Student: My target is an OmpA family protein from Alphaproteobacteria, and the sequence I have may be only one domain of it. The binder is a 67-residue minibinder.
Target sequence: MRVGFDSGSAKLGPQASQQLKRIAEGMSKDEQLRLQLLAYAGGTSETASQARRLSLSRALAARSYLIGEGVRSTRIDVRALGNKSEGGPPDRIDIIITKR
Starting binder: SNEEDEELRLSARAKKVAFRLLDIIEKTRNKEDLRRILEILKRYENNPRIAFPIRFLIDHVKEKLSQ

Backbone model:
Amino acid sequence: MRVGFDSGSAKLGPQASQQLKRIAEGMSKDEQLRLQLLAYAGGTSETASQARRLSLSRALAARSYLIGEGVRSTRIDVRALGNKSEGGPPDRIDIIITKR
Amino acid sequence: SNEEDEELRLSARAKKVAFRLLDIIEKTRNKEDLRRILEILKRYENNPRIAFPIRFLIDHVKEKLSQ
């Protein structure tokens, strides 16, 4: 599942927030679920530092939103991967739901 | 509620610290200094309250040392 961002922004738009809220609701129904968030940002090798910072901000924003929706932080694993996406929209978070 | 609010406050502080440390790491050119930073960061990598920012910073220091 993918959550998109506007270029250069770490702000959660209405659609991104709704997606995260639906995930949080699902998490509340099954305590064995865990989340992995893989955050990316667009950029080139020359702007890798900016992409790293932006992807970190995105990861933290999504994590904070989920905590605020009642997901315990120990159930959320996040990674900030900068400009290292391998296809698809570069300004995104990939959400992987797993069972413990 | 009060537990969620406290965790969110701690996350905000951890975020500010993480970005300040990232600035320091990015401006550090001396590999000996980078190794010292890595050693300090590794002391905290298993602390569940801050593990994510610390592991992110560790990965960045290791990448910079490999350049």
What is the target, and where does the binder sit?

Tutor: OmpA-like domains are best known for gripping the bacterial cell wall. The site here is mostly helical. It offers three arginines (Arg52, Arg53, Arg63), a greasy strip (Leu56, Leu60, Ile67) and small polar residues such as Ser49, Ser57, Ser64 and Ser73. Val78 and Ala80 on strands and Lys84 in a loop complete it. The binder meets it with its helices 1 and 3. Keep in mind that every structure and binding verdict we discuss is computed; nobody has measured any of them.

Student: Let me start with E63T. Glu63, on the binder's helix 3, forms salt bridges with the target's Arg52 and Lys84. Is that mutation something I'd regret ordering, binding-wise?

Tutor: Probably; binding is predicted to get worse, so the starting design remains the best design so far. The model can't place Thr63 reliably. A likely reason is charge: threonine has none to offer two basic residues.

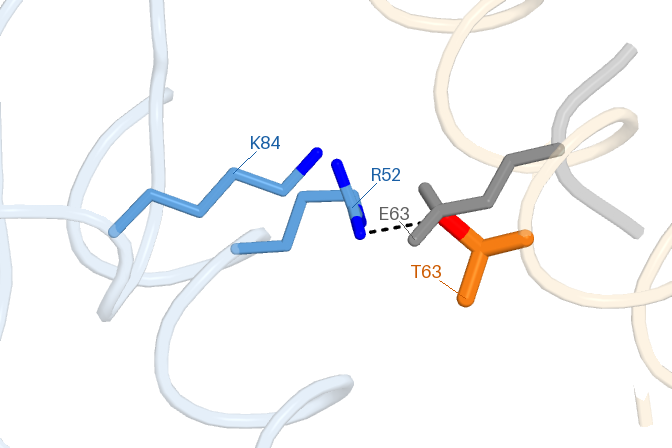
Close-up of E63T, with the old side chain in gray, the new one in orange and the target's Arg52 and Lys84 in blue. Here and below, any dashes link polar atoms that lie close in one sampled model; the text goes by what most predictions agree on, which may be fewer bonds.

Student: Next, K15I. Lys15, on helix 1, lies against the target's Leu60. Does the variant bind more tightly than the best design so far?

Tutor: No, less tightly, according to the prediction, and the mutation is dropped. Ile15 has no dependable position in the model. The contacts don't explain this, since a greasy side chain beside a leucine looks reasonable on paper.

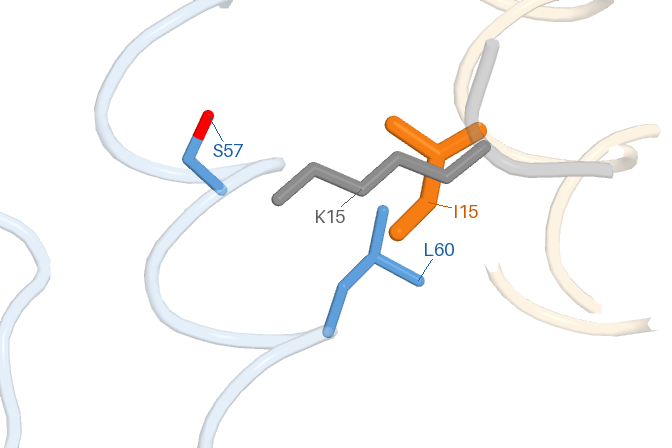
Close-up of K15I, with the target's Ser57 and Leu60.

Student: What about F19A? Phe19, in the middle of helix 1, rests on the target's Arg53, Leu56 and Ser57. Would the binder hold on more firmly with alanine?

Tutor: No, less firmly, the model predicts, so Phe19 stays. The pose around Ala19 is uncertain. Alanine is probably too small to replace the surface a phenylalanine covers.

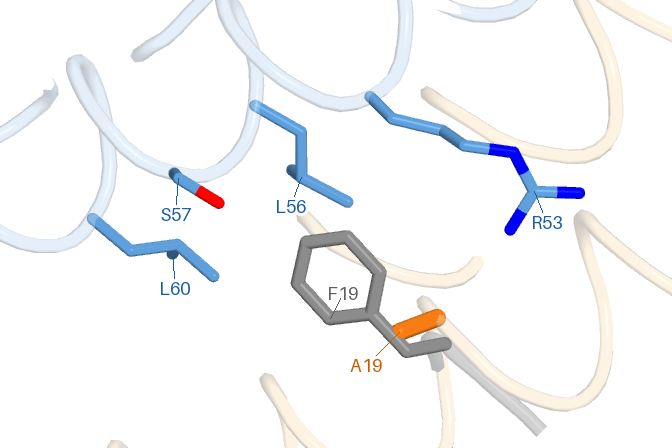
Close-up of F19A, with the target's Arg53, Leu56, Ser57 and Leu60.

Student: Now a triple, E3S + E4D + H60Y. Glu3 has no steady contact, Glu4 only grazes the target's Ile67, Gly68 and Gly70, and His60 on helix 3 lies against Arg52. How would you characterise the binding outcome?

Tutor: Unchanged binding, as predicted, and the best design so far is kept. Asp4 still just brushes Ile67 and Gly70, and Tyr60 still covers Arg52. The binder's Glu26 loses its salt bridge with Arg52, at no visible cost. Tyrosine, also aromatic, presumably does histidine's job here.

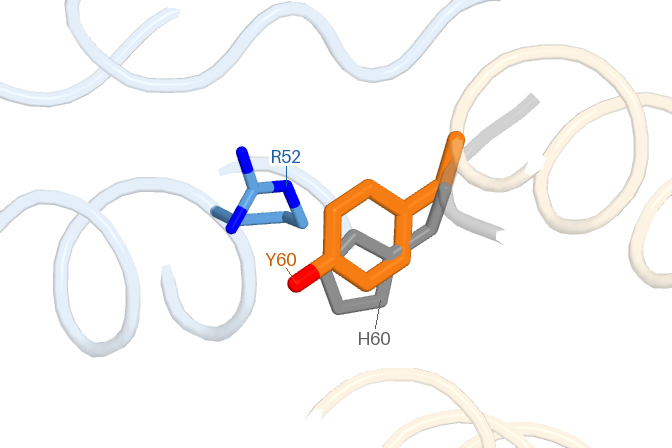
Close-up of H60Y, from the trial of E3S + E4D + H60Y, with the target's Arg52.

Student: Another triple: E4Y + F19E + F56H. Glu4 and Phe19 touch what they did before, and Phe56, on helix 3, sits on the target's Arg52, Leu56 and Ala80. Does this help or hurt?

Tutor: It hurts, by prediction, and none of it is carried forward. None of the three new side chains is placed with confidence. Two aromatic residues give way to more polar ones over a partly greasy surface, which may be the trouble, but the trial can't say which mutation matters most.

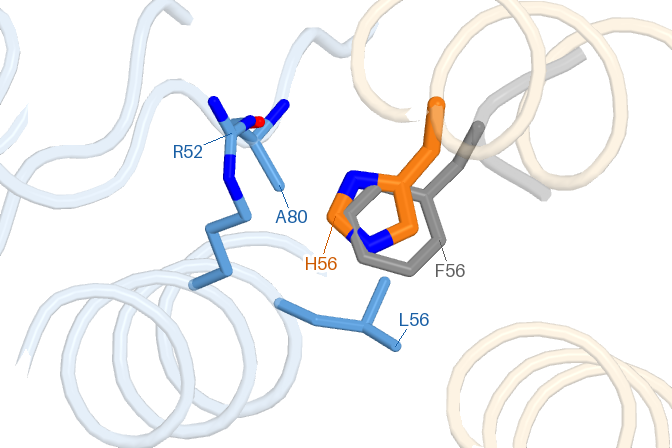
Close-up of F56H, from the trial of E4Y + F19E + F56H, with the target's Arg52, Leu56 and Ala80.

Student: Then H60I alone, with His60 still lying against the target's Arg52. Would I regret ordering it?

Tutor: Not really; predicted binding is unchanged, and the best design so far keeps His60. Ile60 covers Arg52 too, so this contact doesn't seem to need an aromatic ring in this design.

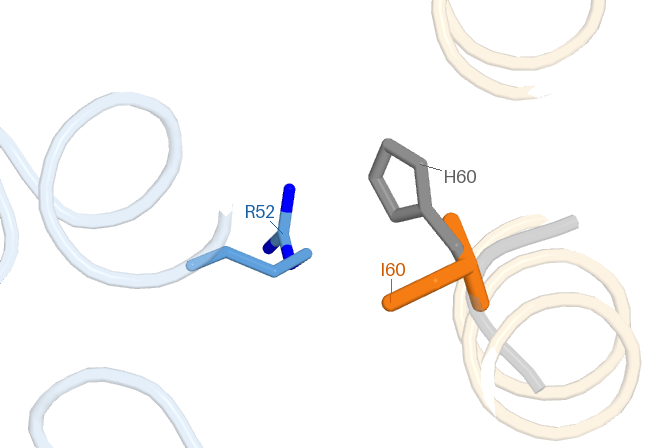
Close-up of H60I in the starting design, with the target's Arg52.

Student: Consider L8V + F19Q + E63K. Leu8, on helix 1, rests on the target's Ser64 and Ile67, Phe19 on Arg53, Leu56 and Ser57, and Glu63 bridges Arg52 and Lys84. Is the variant a tighter binder than the best design so far?

Tutor: No, a weaker one, the model expects, and all three are dropped. No new side chain settles into a trustworthy position. Lysine at 63 would set positive charge against positive charge, a plausible contributor, but the three effects can't be separated.

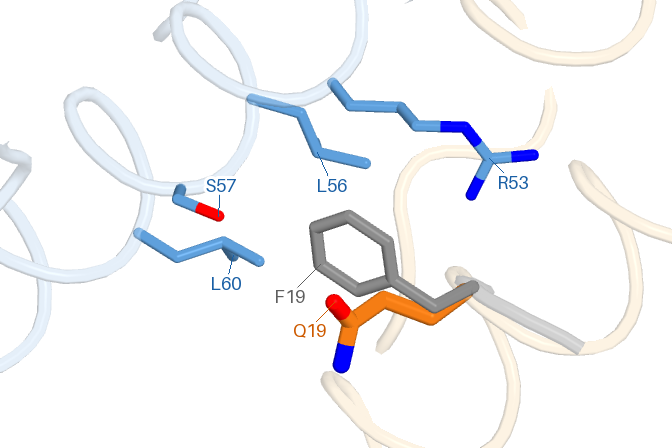
Close-up of F19Q, from the trial of L8V + F19Q + E63K, laid onto the earlier design's pose, with the target's Arg53, Leu56, Ser57 and Leu60.

Student: Let me try E7Y. Glu7, near the start of helix 1, lies against the target's Ile67 and hydrogen-bonds to Ser73. Had the designers chosen tyrosine, would the grip be firmer?

Tutor: Less firm, on the prediction, so Glu7 remains. Tyr7 isn't placed confidently. Perhaps the bulkier, uncharged ring fits poorly where a smaller acid sat.

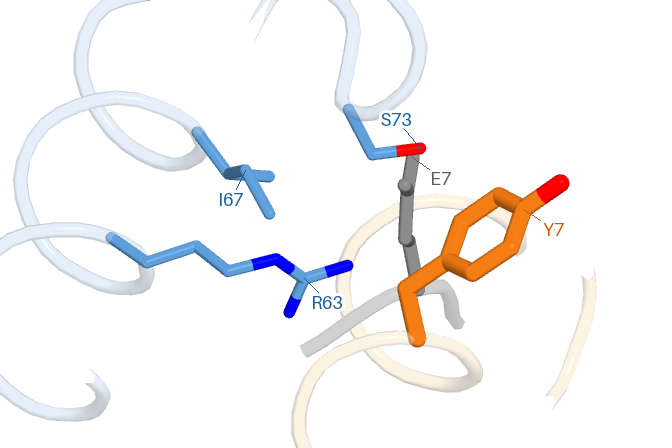
Close-up of E7Y, with the target's Arg63, Ile67 and Ser73.

Student: And E7R + L8V + E63F? The old residues are the same Glu7, Leu8 and Glu63, with the contacts we've described. What is the binding outcome?

Tutor: Badly impaired binding, by prediction, and the best design so far stands. All three replacements lack a reliable pose. The trial removes two acids facing a basic site and adds an arginine, so charge is a fair suspect, though no single mutation can be blamed.

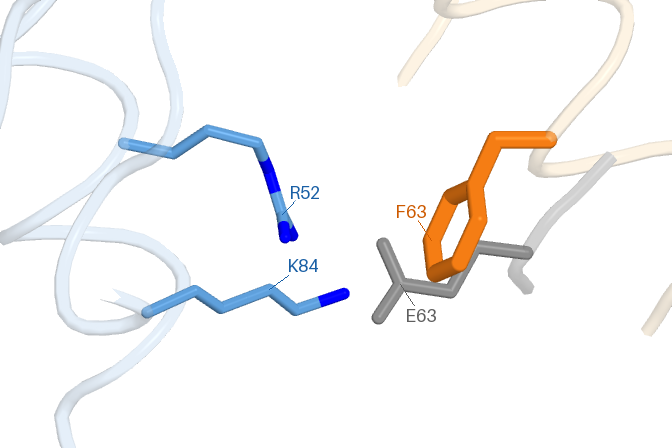
Close-up of E63F, from the trial of E7R + L8V + E63F, with the target's Arg52 and Lys84.

Student: Now F52W. Phe52, on helix 3, rests on the target's Leu56, Ala59, Leu60, Val78 and Arg79. Does the mutation help or hurt?

Tutor: It helps a great deal, the model predicts, and F52W becomes the best design so far. Trp52 keeps Leu56, Leu60 and Val78. Elsewhere, Glu4 now lies against Ile67, and Glu7 gains a salt bridge with Arg63 and contact with Ser73, while Glu26 loses its salt bridge with Arg52. The larger aromatic surface probably suits this greasy patch.

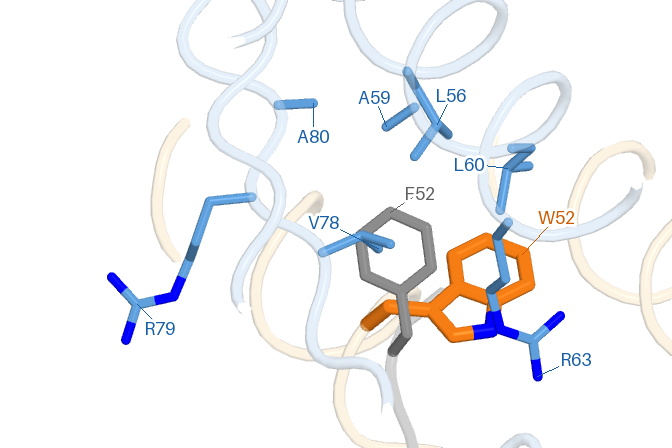
Close-up of F52W, with the target's Leu56, Ala59, Leu60, Arg63, Val78, Arg79 and Ala80.

Student: With Trp52 in place, take E63S. Glu63 still has its salt bridges with the target's Arg52 and Lys84. Is serine a mutation to regret?

Tutor: Not really; binding is predicted to stay about the same, and Glu63 is kept. Ser63 hydrogen-bonds to Lys84, which may partly make up for the lost charge. Threonine fared worse, but that was before Trp52, so the two trials aren't a clean comparison.

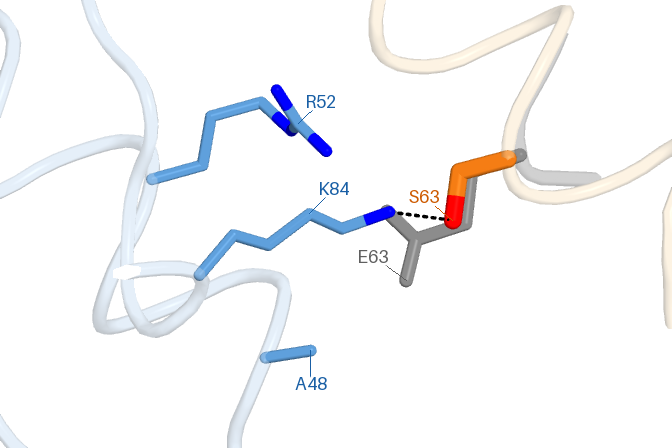
Close-up of E63S, with the target's Ala48, Arg52 and Lys84.

Student: What about D59I? Asp59, on helix 3, only skims the target's Arg52 and Ala80. Is the variant predicted to bind more tightly?

Tutor: No, less tightly, and the mutation isn't kept. Ile59 merely skims Arg52. Losing a negative charge near an arginine could explain it, but such slight contacts make that tentative.

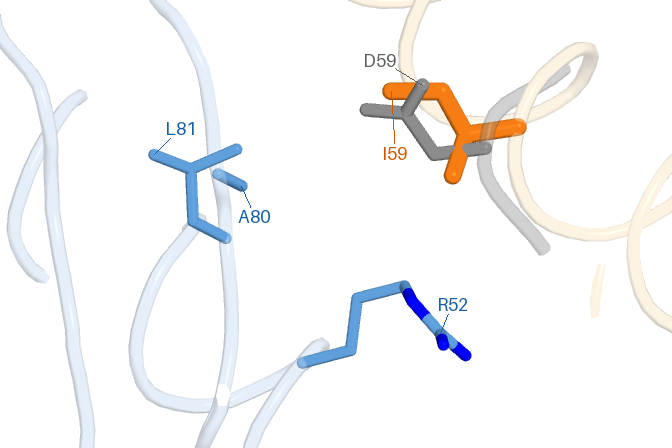
Close-up of D59I, with the target's Arg52, Ala80 and Leu81.

Student: Then S11A. Ser11, on helix 1, hydrogen-bonds to the target's Arg63. Would alanine give a firmer hold?

Tutor: Yes, firmer, by prediction, and S11A joins F52W in the best design so far. Ala11 makes only light contact with Leu60 and Arg63. The contacts don't explain the gain, since a hydrogen bond disappears and little visibly replaces it.

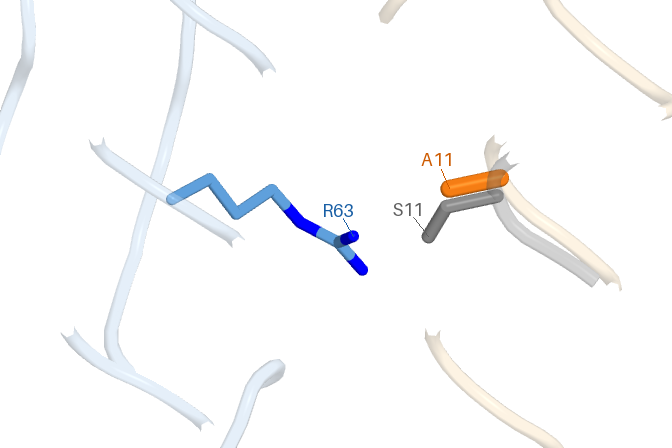
Close-up of S11A, with the target's Arg63.

Student: Let me revisit H60I in this new design, where His60 touches the target's Ser49 as well as Arg52. How does binding come out?

Tutor: Impaired this time, the model predicts, so His60 stays. Ile60 keeps Arg52 but not Ser49, and the binder's Phe56 loses its contact with Arg53. Isoleucine can't offer a polar group to Ser49, which may matter now that His60 reaches it.

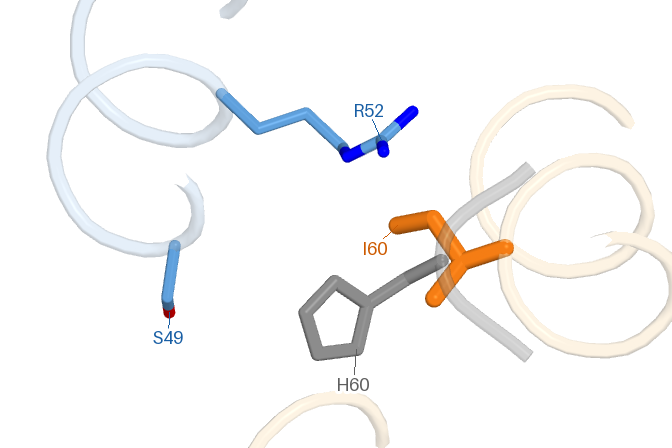
Close-up of H60I in the later design, with the target's Ser49 and Arg52.

Student: A triple again: K15V + E32R + F56W. Lys15 lies against the target's Leu60 and hydrogen-bonds to Ser57, Glu32 on helix 2 has no steady contact, and Phe56 covers Arg52, Arg53 and Leu56. Does it help or hurt?

Tutor: It helps, by prediction, and all three are carried forward. Val15 rests on Leu56 and Leu60. Trp56 covers Arg52, Leu56 and Ala80 and hydrogen-bonds to the backbone of Arg52. Arg32 still touches nothing steadily. Trp52 gains Arg63, and His60 loses Ser49. More greasy and aromatic surface may be the reason, but the credit can't be divided.

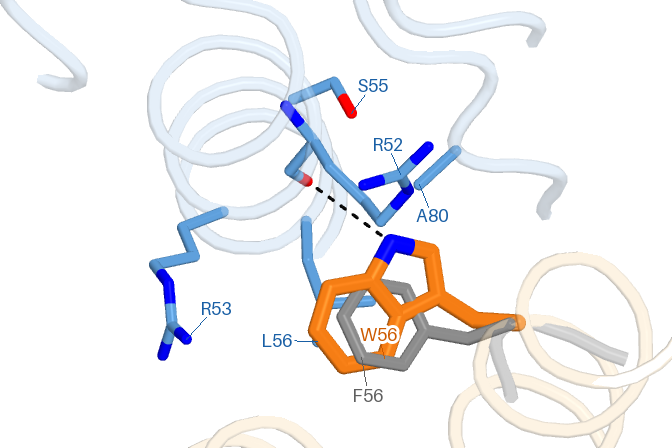
Close-up of F56W, from the trial of K15V + E32R + F56W, with the target's Arg52, Arg53, Ser55, Leu56 and Ala80.

Student: Next, L22Y. Leu22, on helix 1, lies against the target's Arg52 and Arg53. Binding-wise, would I regret it?

Tutor: Not really; predicted binding is unchanged, and Leu22 is retained. Tyr22 adds contact with Ser49 and hydrogen bonds to Ser49 and Arg52, and Trp56 gains Arg53. Against that, Phe19's backbone loses a hydrogen bond to Arg53, and Glu26 loses its links to Ser49 and Arg53. Gains and losses plausibly cancel.

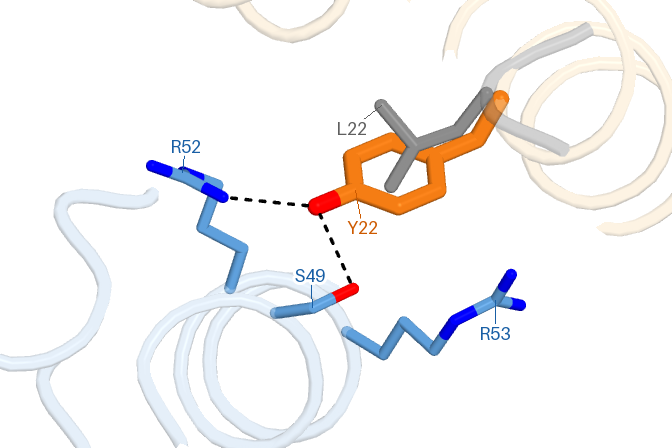
Close-up of L22Y, with the target's Ser49, Arg52 and Arg53.

Student: How about E4A, given that Glu4 now rests on the target's Ile67? Is the variant a tighter binder?

Tutor: Just as tight, on the prediction, so the best design so far doesn't change. Ala4 only grazes Ile67, which suggests that Glu4's contact contributes little.

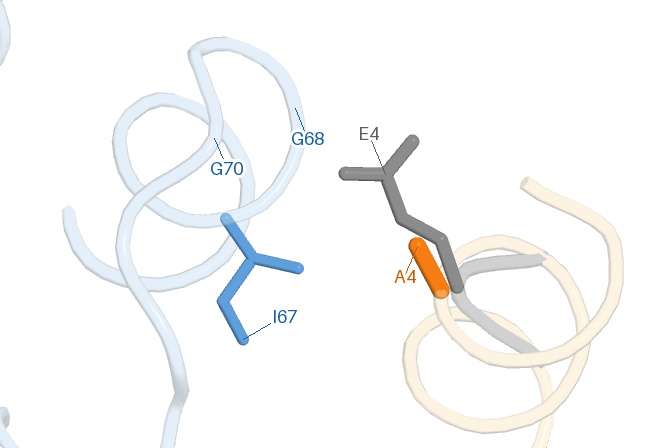
Close-up of E4A, with the target's Ile67, Gly68 and Gly70.

Student: And E7M + W56V + E63Q? Glu7 has its salt bridge with the target's Arg63 and hydrogen bond to Ser73, Trp56 its contacts with Arg52, Leu56 and Ala80, and Glu63 its bridges to Arg52 and Lys84. Would the hold be firmer?

Tutor: Far less firm, the model predicts, and all three are rejected. None of the new side chains has a trustworthy pose. Two charges and a large aromatic ring go at once, which fits the size of the loss without showing which counts most.

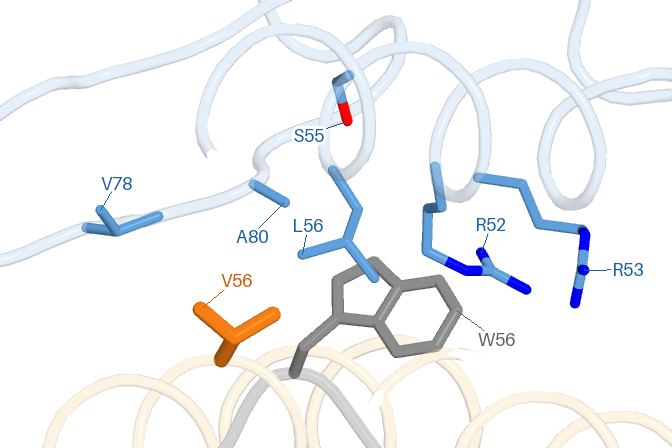
Close-up of W56V, from the trial of E7M + W56V + E63Q, with the target's Arg52, Arg53, Ser55, Leu56, Val78 and Ala80.

Student: One more, L8F, where Leu8 rests on the target's Ser64 and Ile67. What's the binding outcome?

Tutor: Impaired binding, as predicted, so Leu8 stays. Phe8 touches the same two residues, and Glu4 loses its contact with Ile67. E4A weakened that contact without predicted harm, so the contacts don't really account for this result.

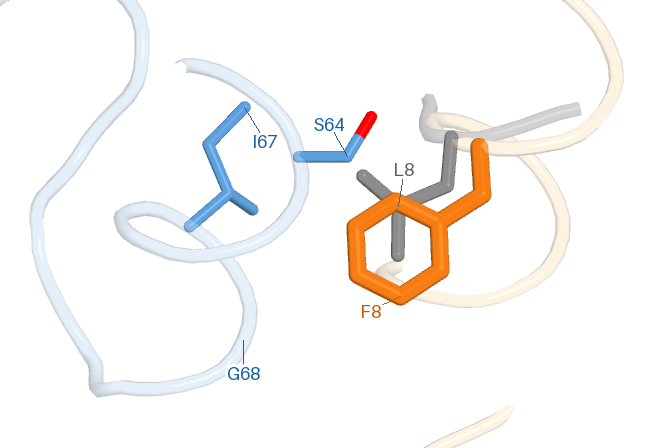
Close-up of L8F, with the target's Ser64, Ile67 and Gly68.

Student: So where does that leave us?

Tutor: The overall best is the start plus S11A, K15V, E32R, F52W and F56W, predicted to bind far better than the start.
Final binder: SNEEDEELRLAARAVKVAFRLLDIIEKTRNKRDLRRILEILKRYENNPRIAWPIRWLIDHVKEKLSQ

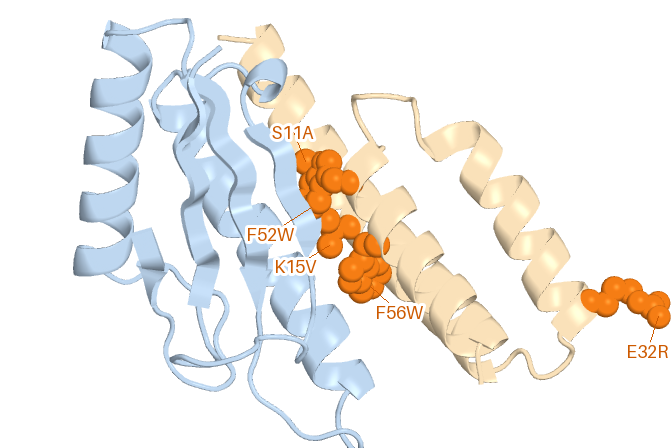
The whole final complex, with the target in pale blue, the binder in pale orange and the side chains that differ from the start as orange spheres.

Student: What does this target want from a binder?

Tutor: The predictions favor broad aromatic side chains over the greasy patch around Leu56, Leu60 and Val78. Tryptophan at 52 has the clearest support. Tryptophan at 56 looks good too, though it arrived with two other mutations. Phe19 should stay: alanine alone is predicted to weaken binding, and the variants carrying Glu or Gln there also did worse.

Around the arginines and Lys84, the predictions favor acids. Keep Glu7, since tyrosine alone hurt and the groups with Arg or Met did far worse. Keep Glu63 as the safer choice, although serine was tolerated once Trp52 was present. Asp59 is also worth keeping. Glu26 and Asp23 pair with Arg53 in the final model, but neither was mutated.

Leu8 is better than phenylalanine, and alanine suits position 11. Position 15 is unsettled: isoleucine hurt in the starting design, while valine came in with a successful group later. Positions 4 and 22 look tolerant of the changes tried alone, and His60 became less replaceable as the design changed. Above all, avoid shrinking the central aromatics or stripping several acids at once, and retest a mutation when its surroundings change.